# Reading the interface of a minibinder for 8-oxo-dGTP diphosphatase

A proline, flanked by a tyrosine and an asparagine, marks one edge of the binding site on our target, a bacterial 8-oxo-dGTP diphosphatase. The site also includes a lysine-rich loop and several strands. We compare variants of a 63-residue, three-helix minibinder. All structures and binding effects come from models, so experiments might tell a different story.

Target sequence: MIDVVAAVIVKDNKFLITRRAPKLKLEGMWEFPGGKVEQGETPEEALKRELVEELKIETEIGNYIETSIYEYPNVTVKLMAYFATVISGEIKLSVHDEAKWISISEVENFKFAPADIPFIEKLKEVL

Starting binder: QNYHFEFESHDEVDEVASRLYEEAETPEAKEIALQILDLNSSSFGPDLEIMGESVAILARAMQ

This is the structural model for those sequences.
Amino acid sequence: MIDVVAAVIVKDNKFLITRRAPKLKLEGMWEFPGGKVEQGETPEEALKRELVEELKIETEIGNYIETSIYEYPNVTVKLMAYFATVISGEIKLSVHDEAKWISISEVENFKFAPADIPFIEKLKEVL
Amino acid sequence: QNYHFEFESHDEVDEVASRLYEEAETPEAKEIALQILDLNSSSFGPDLEIMGESVAILARAMQ
Repeated sequence: MIDVVAAVIVKDNKFLITRRAPKLKLEGMWEFPGGKVEQGETPEEALKRELVEELKIETEIGNYIETSIYEYPNVTVKLMAYFATVISGEIKLSVHDEAKWISISEVENFKFAPADIPFIEKLKEVL
Repeated sequence: QNYHFEFESHDEVDEVASRLYEEAETPEAKEIALQILDLNSSSFGPDLEIMGESVAILARAMQ
């Protein structure tokens, strides 16, 4: 099982969704930015590090949102989501090909990675 | 049959999984190939050993 963190970055009643560049014929699915928790890191430390690496922003990590346990063919991912806000920096993409600020009413316009769907469902309850 | 894949990079995983996607003859095998490409591109970047095992599962499904 791999421990992974994701950020729901909020700003002005919107949150950030990102899309990694599609390979082959796999259409890009939208996700929340984040990454693997490395040895010796807390979830907060991992998330701050990943958001600097992937989006070039400094963030404050807020409350826990939800855990998604998702099974791939030979690995299970434990994905833990937290709210976050931007302290400084402007989003610069590196591993993603697109990022969008959306409201919860817009979520049906996007195809999300299956592992992130529990976060969408939770956000419908709290936003 | 026991398949074993050792990859030197994630680009190599994408190349092999993409080729197997094109060669797959069943919807089930094509779906496994797509799951591998999704996992390999994920924000948590699984290690190459995990990706090797995933591709082995695909290869067995294609026999």

Replacements are always in the binder. Each design is built on the best one so far, called the baseline, and judged against it.

## 1. D14→E + L37→M + I57→K

One residue changes in each helix. D14 forms a salt bridge with target K23, L37 rests on target L26, and I57 lies against target P73 and N74.

Against the baseline, this design likely loses on predicted binding and is dropped. It cannot be placed reliably on the target, so contacts cannot tell us which replacement is responsible.

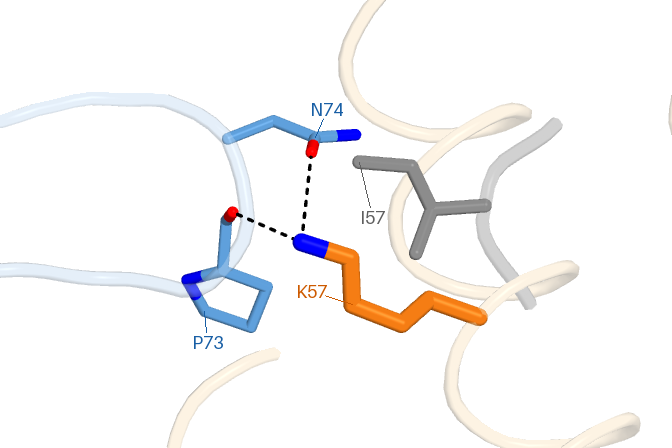
I57→K beside target P73 and N74, with the old side chain gray, the new one orange and target residues blue. The close-ups each come from a single predicted structure, whose polar contacts are dashed; only those that persist from model to model count as bonds in the text.

## 2. F44→W

F44, in the loop between binder helices 2 and 3, sits against target V4, G35, K36 and V77.

The variant's predicted grip is about as tight as before, so F44 stays. Tryptophan keeps most of these partners, trading target G35 for I2. The patch seems to accept a larger ring without rewarding it.

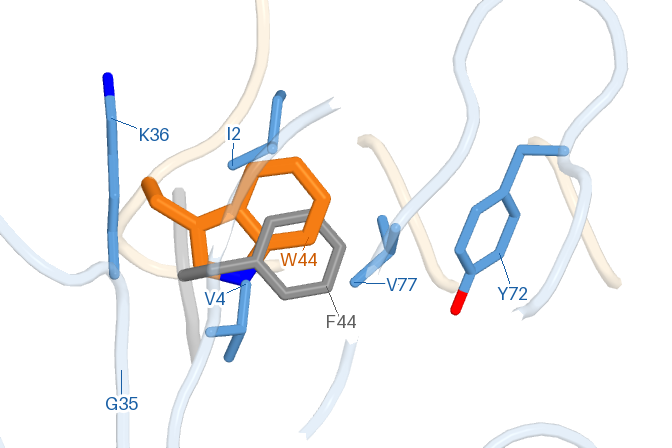
F44→W among target I2, V4, K36 and V77.

## 3. D14→S + S41→A

D14 pairs with target K23, while S41 in helix 2 hydrogen-bonds through its backbone to target R20.

The computed effect on binding is neutral, and the baseline stands. S14 still touches the lysine, and A41 keeps the backbone bond, which needs no hydroxyl. The lost salt bridge appears dispensable here.

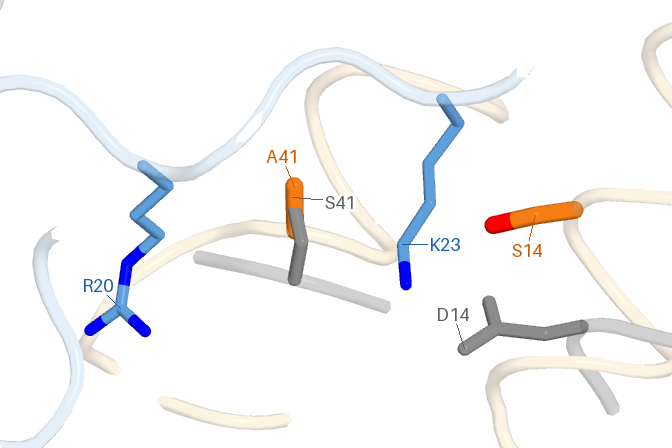
D14→S + S41→A with target R20 and K23.

## 4. S18→D + E22→D

In helix 1, S18 touches target L24 and E22 forms a salt bridge with target K25.

This design is predicted to outperform the baseline, and both replacements carry forward. Both aspartates pair with target K25, and D18 also hydrogen-bonds to its backbone while still touching target L24. A short acid holding both charge and backbone plausibly anchors this loop, though neither replacement is tested alone.

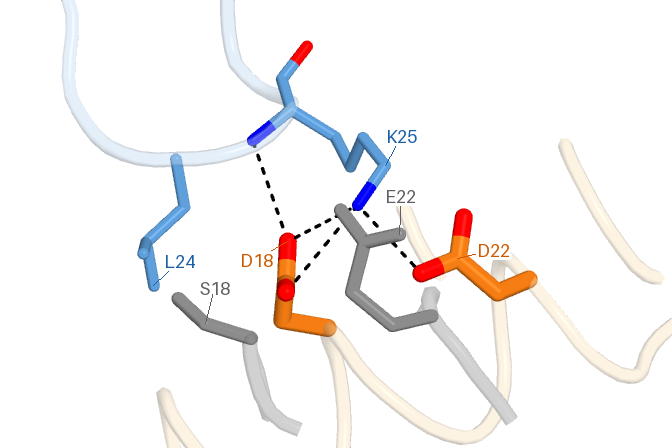
S18→D + E22→D facing target L24 and K25.

## 5. L34→F + E53→Q

L34 in helix 2 leans on target K25, and E53 in helix 3 hydrogen-bonds to target N74.

The pair likely ties on predicted binding and is not kept. F34 shifts to target L26 and M29, and Q53 preserves the hydrogen bond. Binder D18 loses its bond to the target backbone, so gains and losses may cancel.

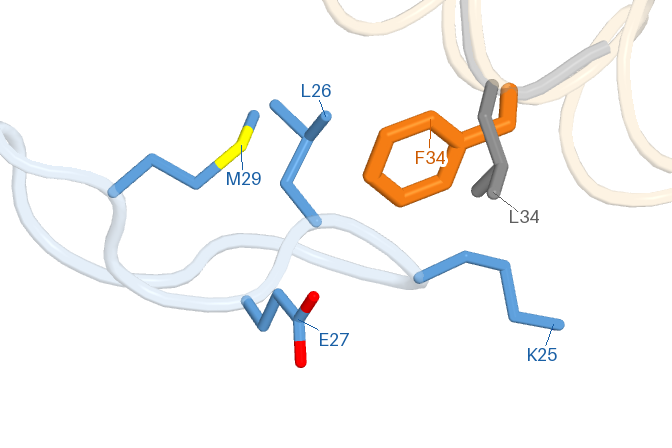
L34→F near target K25, L26 and M29.

## 6. L34→M + F44→M

L34 touches target K25, while F44 nestles among target V4, K36, Y72 and V77.

The modelled grip is looser than before, and the baseline stays. No dependable bound arrangement emerges. Flexible methionine may be a poor substitute for a flat ring at position 44, but position 34 could also contribute.

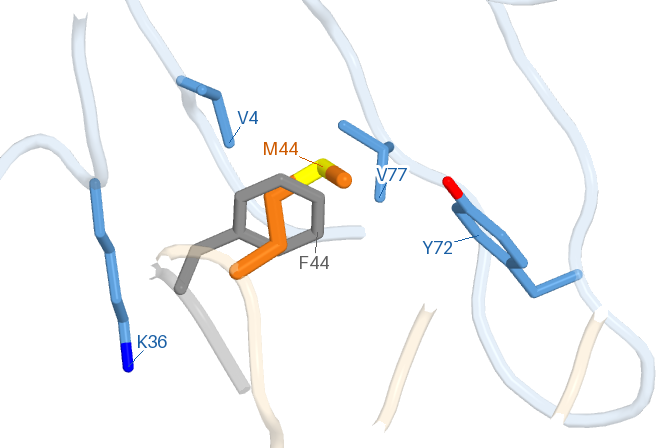
F44→M, laid onto the earlier design's pose, with target V4, K36, Y72 and V77.

## 7. G45→R + I57→T

G45 in the binder loop has no lasting target contact. I57 covers target P73 and N74.

The predicted effect on binding is a large improvement, and both replacements enter the baseline. The backbone of R45 hydrogen-bonds to target K36, and T57 bonds to target N74. Binder I36 and S54 gain contact with target P73, with S54 also bonding to its backbone. A smaller residue at 57 may let helix 3 settle, while replacing glycine may steady the loop. We cannot separate these effects.

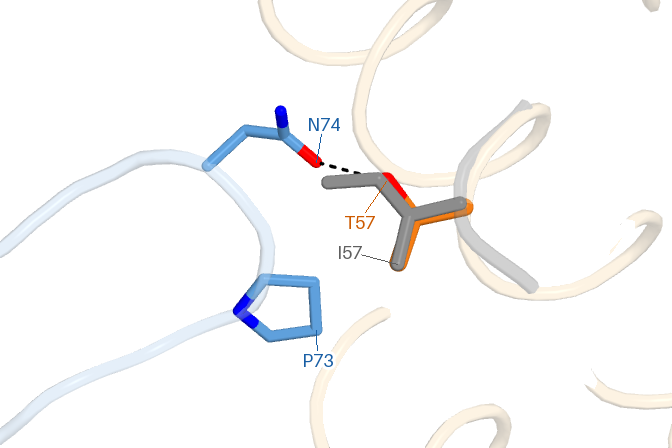
I57→T beside target P73 and N74.

## 8. S43→H + R45→W

In the binder loop, S43 hydrogen-bonds to the backbone of target G34, and the R45 backbone bonds to target K36.

The baseline is expected to remain the better binder and is retained. Both bonds survive, and H43 adds contacts with target R20, E31 and K36, yet binder F44 loses its packing against that lysine. Bulky rings may disturb the loop's fit, or the arginine's charge may be missed.

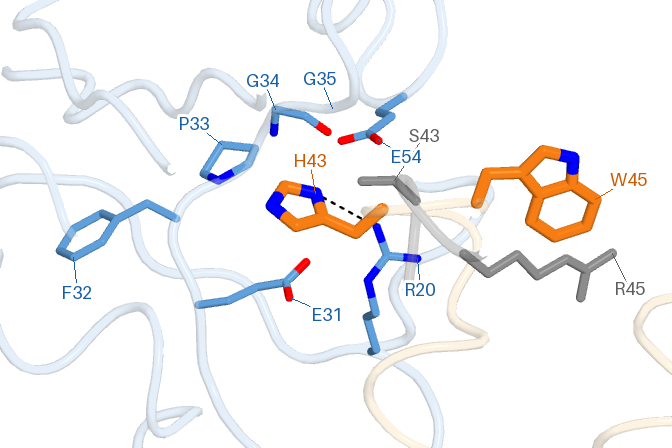
S43→H + R45→W near target R20, E31, G34 and G35.

## 9. I50→T

I50 in helix 3 only grazes target N74.

Against the baseline, I50→T likely wins on predicted binding and is adopted. T50 merely brushes target V75. Elsewhere, binder T57 gains contact with target P73, and binder D38 exchanges its hydrogen bond to target Y72 for packing. The gain belongs to this replacement, although its own contacts do not explain it. A smaller, more polar residue may suit this edge.

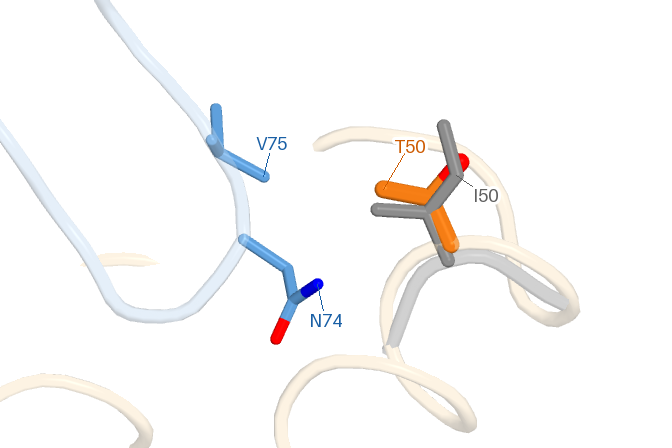
I50→T next to target N74 and V75.

## 10. D18→W + T57→N

D18 touches target L24 and holds target K25 by both charge and backbone. T57 meets target P73 and hydrogen-bonds to target N74.

The predicted grip is far looser, so neither replacement is kept. W18 lies against target L24 and L26 but gives up both polar links, while N57 scarcely reaches target N74. Weakening the hold on two target loops at once probably explains the large loss.

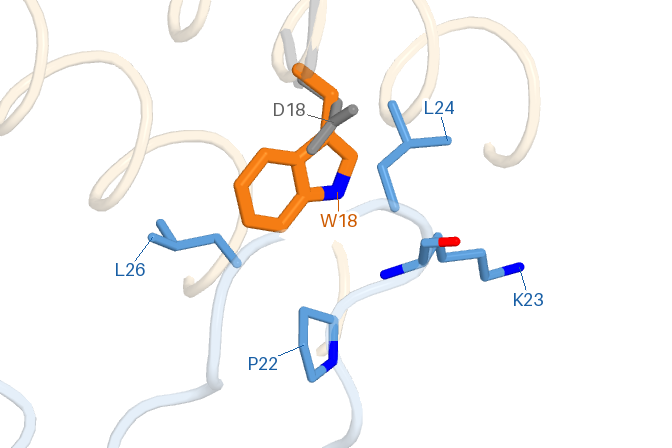
D18→W near target K23, L24 and L26, with the old binder laid onto the new pose.

## 11. F44→L + R45→Q

F44 contacts target V4, K36, Y72 and V77, and the R45 backbone bonds to target K36.

The computed effect is a large reduction in binding, leaving the baseline in place. L44 misses target Y72, although both new residues bond through their backbones to target K36. Binder D18 also loses its bond to the target backbone. The missing ring, the missing positive charge, or both may be responsible.

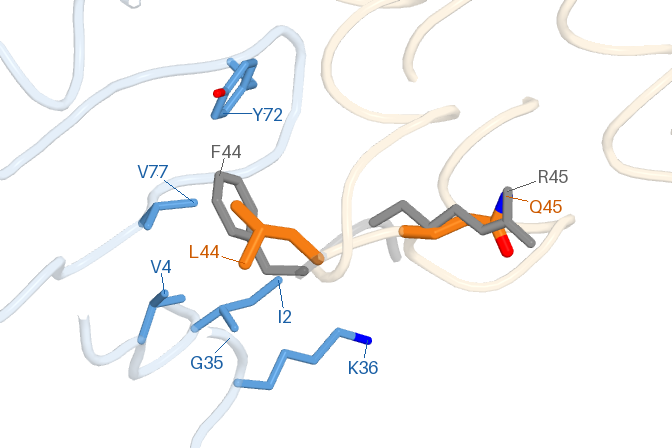
F44→L + R45→Q among target V4, K36, Y72 and V77.

## 12. R45→E + T50→I

R45 makes its backbone bond to target K36, and T50 lightly touches target V75.

The baseline is predicted to be much the better binder and stays. E45 loses the bond and hardly meets the lysine, while I50 rests against target V75. Restoring isoleucine undoes the gain of design 9, but the larger loss suggests that glutamate also hurts. A nearby lysine does not guarantee an acid a salt bridge.

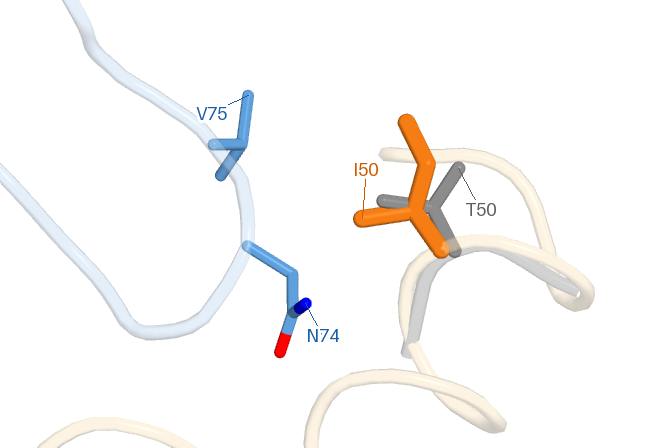
T50→I beside target N74 and V75.

## 13. D18→L + D38→F + S43→D

D18 engages target L24 and K25, D38 in helix 2 rests on target Y72, and S43 bonds to the backbone of target G34.

This design likely loses heavily on predicted binding and is set aside. L18 makes no lasting contact, and D43 lands near the like charges of target E50 and E54. F38 reaches target M29, Y72 and A113, but any benefit seems outweighed by repulsion and the lost anchor. Individual costs remain unresolved.

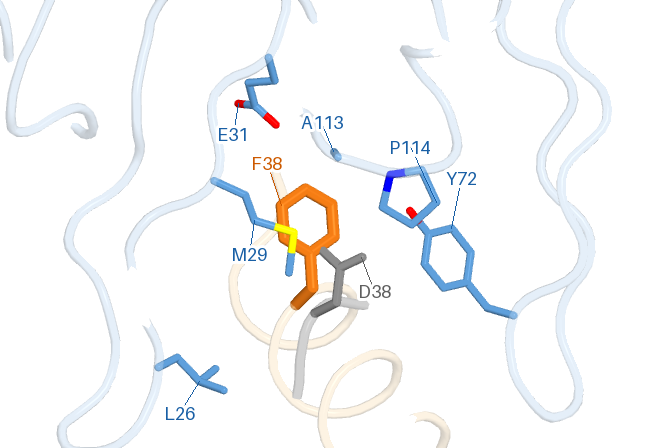
D38→F among target M29, Y72 and A113.

## 14. D38→E + S54→L

D38 touches target Y72. S54 in helix 3 sits against target P73 and hydrogen-bonds to its backbone.

The modelled grip is much looser, and the baseline is unchanged. E38 touches and hydrogen-bonds to target Y72. L54 contacts target P73 and V75 but has no hydroxyl for the backbone bond. Binder I36 and E53 lose contact with this target loop, suggesting that leucine crowds it, although the longer acid may share the blame.

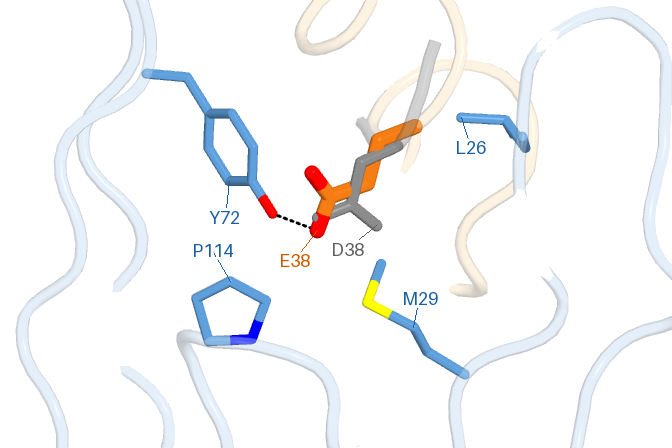
D38→E with target L26, M29, Y72 and P114.

## 15. D11→E + E53→Q

D11 in helix 1 forms a salt bridge with target K23, and E53 lies against target N74.

The predicted effect on binding is neutral, so neither carries forward. E11 has no persistent partner, while Q53 adds a hydrogen bond to target N74. These changes may offset each other, or, as designs 3 and 5 suggest, the lysine pairing and the charge at position 53 may matter little.

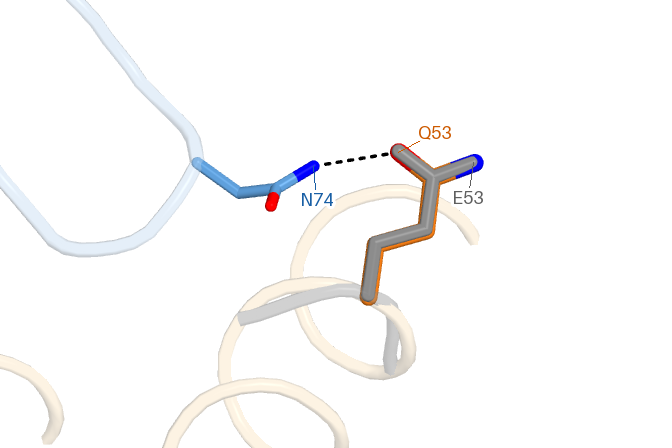
E53→Q beside target N74.

## 16. I32→V + L39→P

In helix 2, I32 touches target P73, and L39 fits against target Y72 and V75.

The baseline is expected to bind far better than this variant and is kept. The variant has no reliable placement on the target. Proline lacks the backbone hydrogen that a helix uses for bonding, so distortion of helix 2 is a reasonable guess, though I32→V is not tested separately.

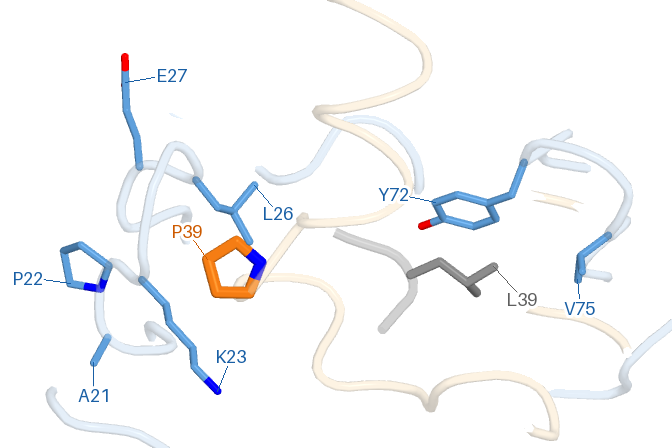
L39→P, laid onto the earlier design's pose, with target residues including L26, Y72 and V75.

## 17. S42→T + E53→H + T57→V

Loop residue S42 skims target R20, and E53 touches target N74. T57 contacts target P73 and hydrogen-bonds to target N74.

This design likely wins on predicted binding and becomes the baseline. T42 and H53 keep their predecessors' contacts, while V57 retains only the proline contact. Binder P46 now meets target I2, and the T50 backbone bonds to target N74, although R45 loses its bond to target K36. Valine resembles threonine in shape, so compact branching may matter more at 57 than the hydroxyl. No single replacement can take the credit.

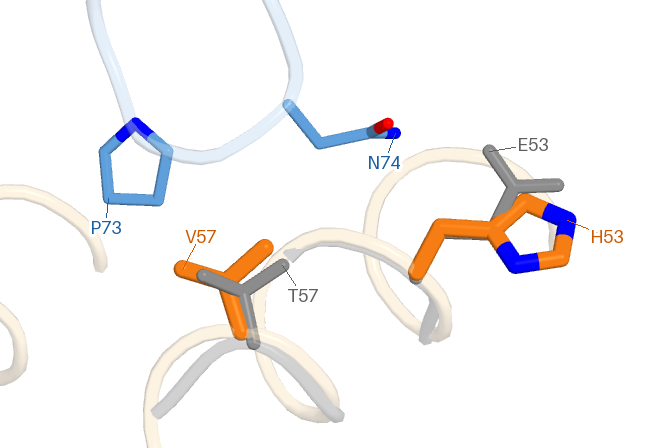
T57→V + E53→H against target P73 and N74.

## What this target wants from a binder

Design 17 is the best overall, with far better predicted binding than the start. It carries S18→D + E22→D + S42→T + G45→R + I50→T + E53→H + I57→V.

Final binder: QNYHFEFESHDEVDEVADRLYDEAETPEAKEIALQILDLNSTSFRPDLETMGHSVAVLARAMQ

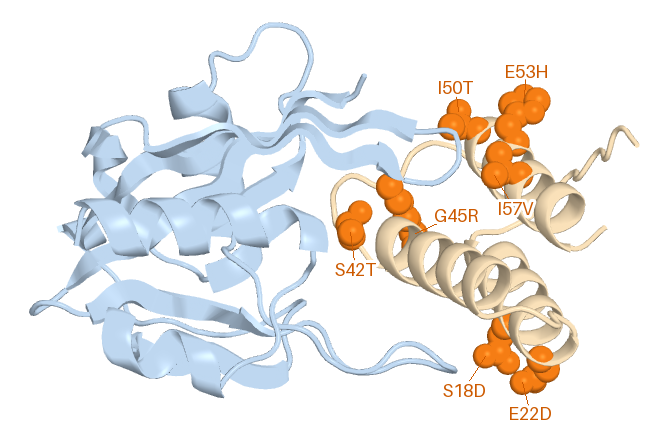
The final complex, with the target pale blue, the binder pale orange and side chains that differ from the start as orange spheres.

Most replacements come in groups, so these preferences are largely inferences. At the target's lysine-rich loop, the predictions favor short acids at binder positions 18 and 22 to hold target K25, with binder Y21, L34 and L37 packed alongside. Individual salt bridges to target K23 seem less important.

Over the target's strands, they favor an aromatic ring at binder position 44, flanked by a small, neutral serine at 43 and arginine at 45, although contacts do not explain the preference for arginine. An intact helix 2 presents D38 to target R20 and Y72, and L39 to target Y72 and V75.

Around target P73 and N74, they favor compact binder residues: threonine at 50, a hydrogen-bonding serine at 54, and valine or threonine at 57. Position 53 is more permissive.

The predictions argue against hydrophobic residues at binder position 18, proline in helix 2, acids or bulky rings at 43 and 45, loss of the ring at 44, and added bulk at 54.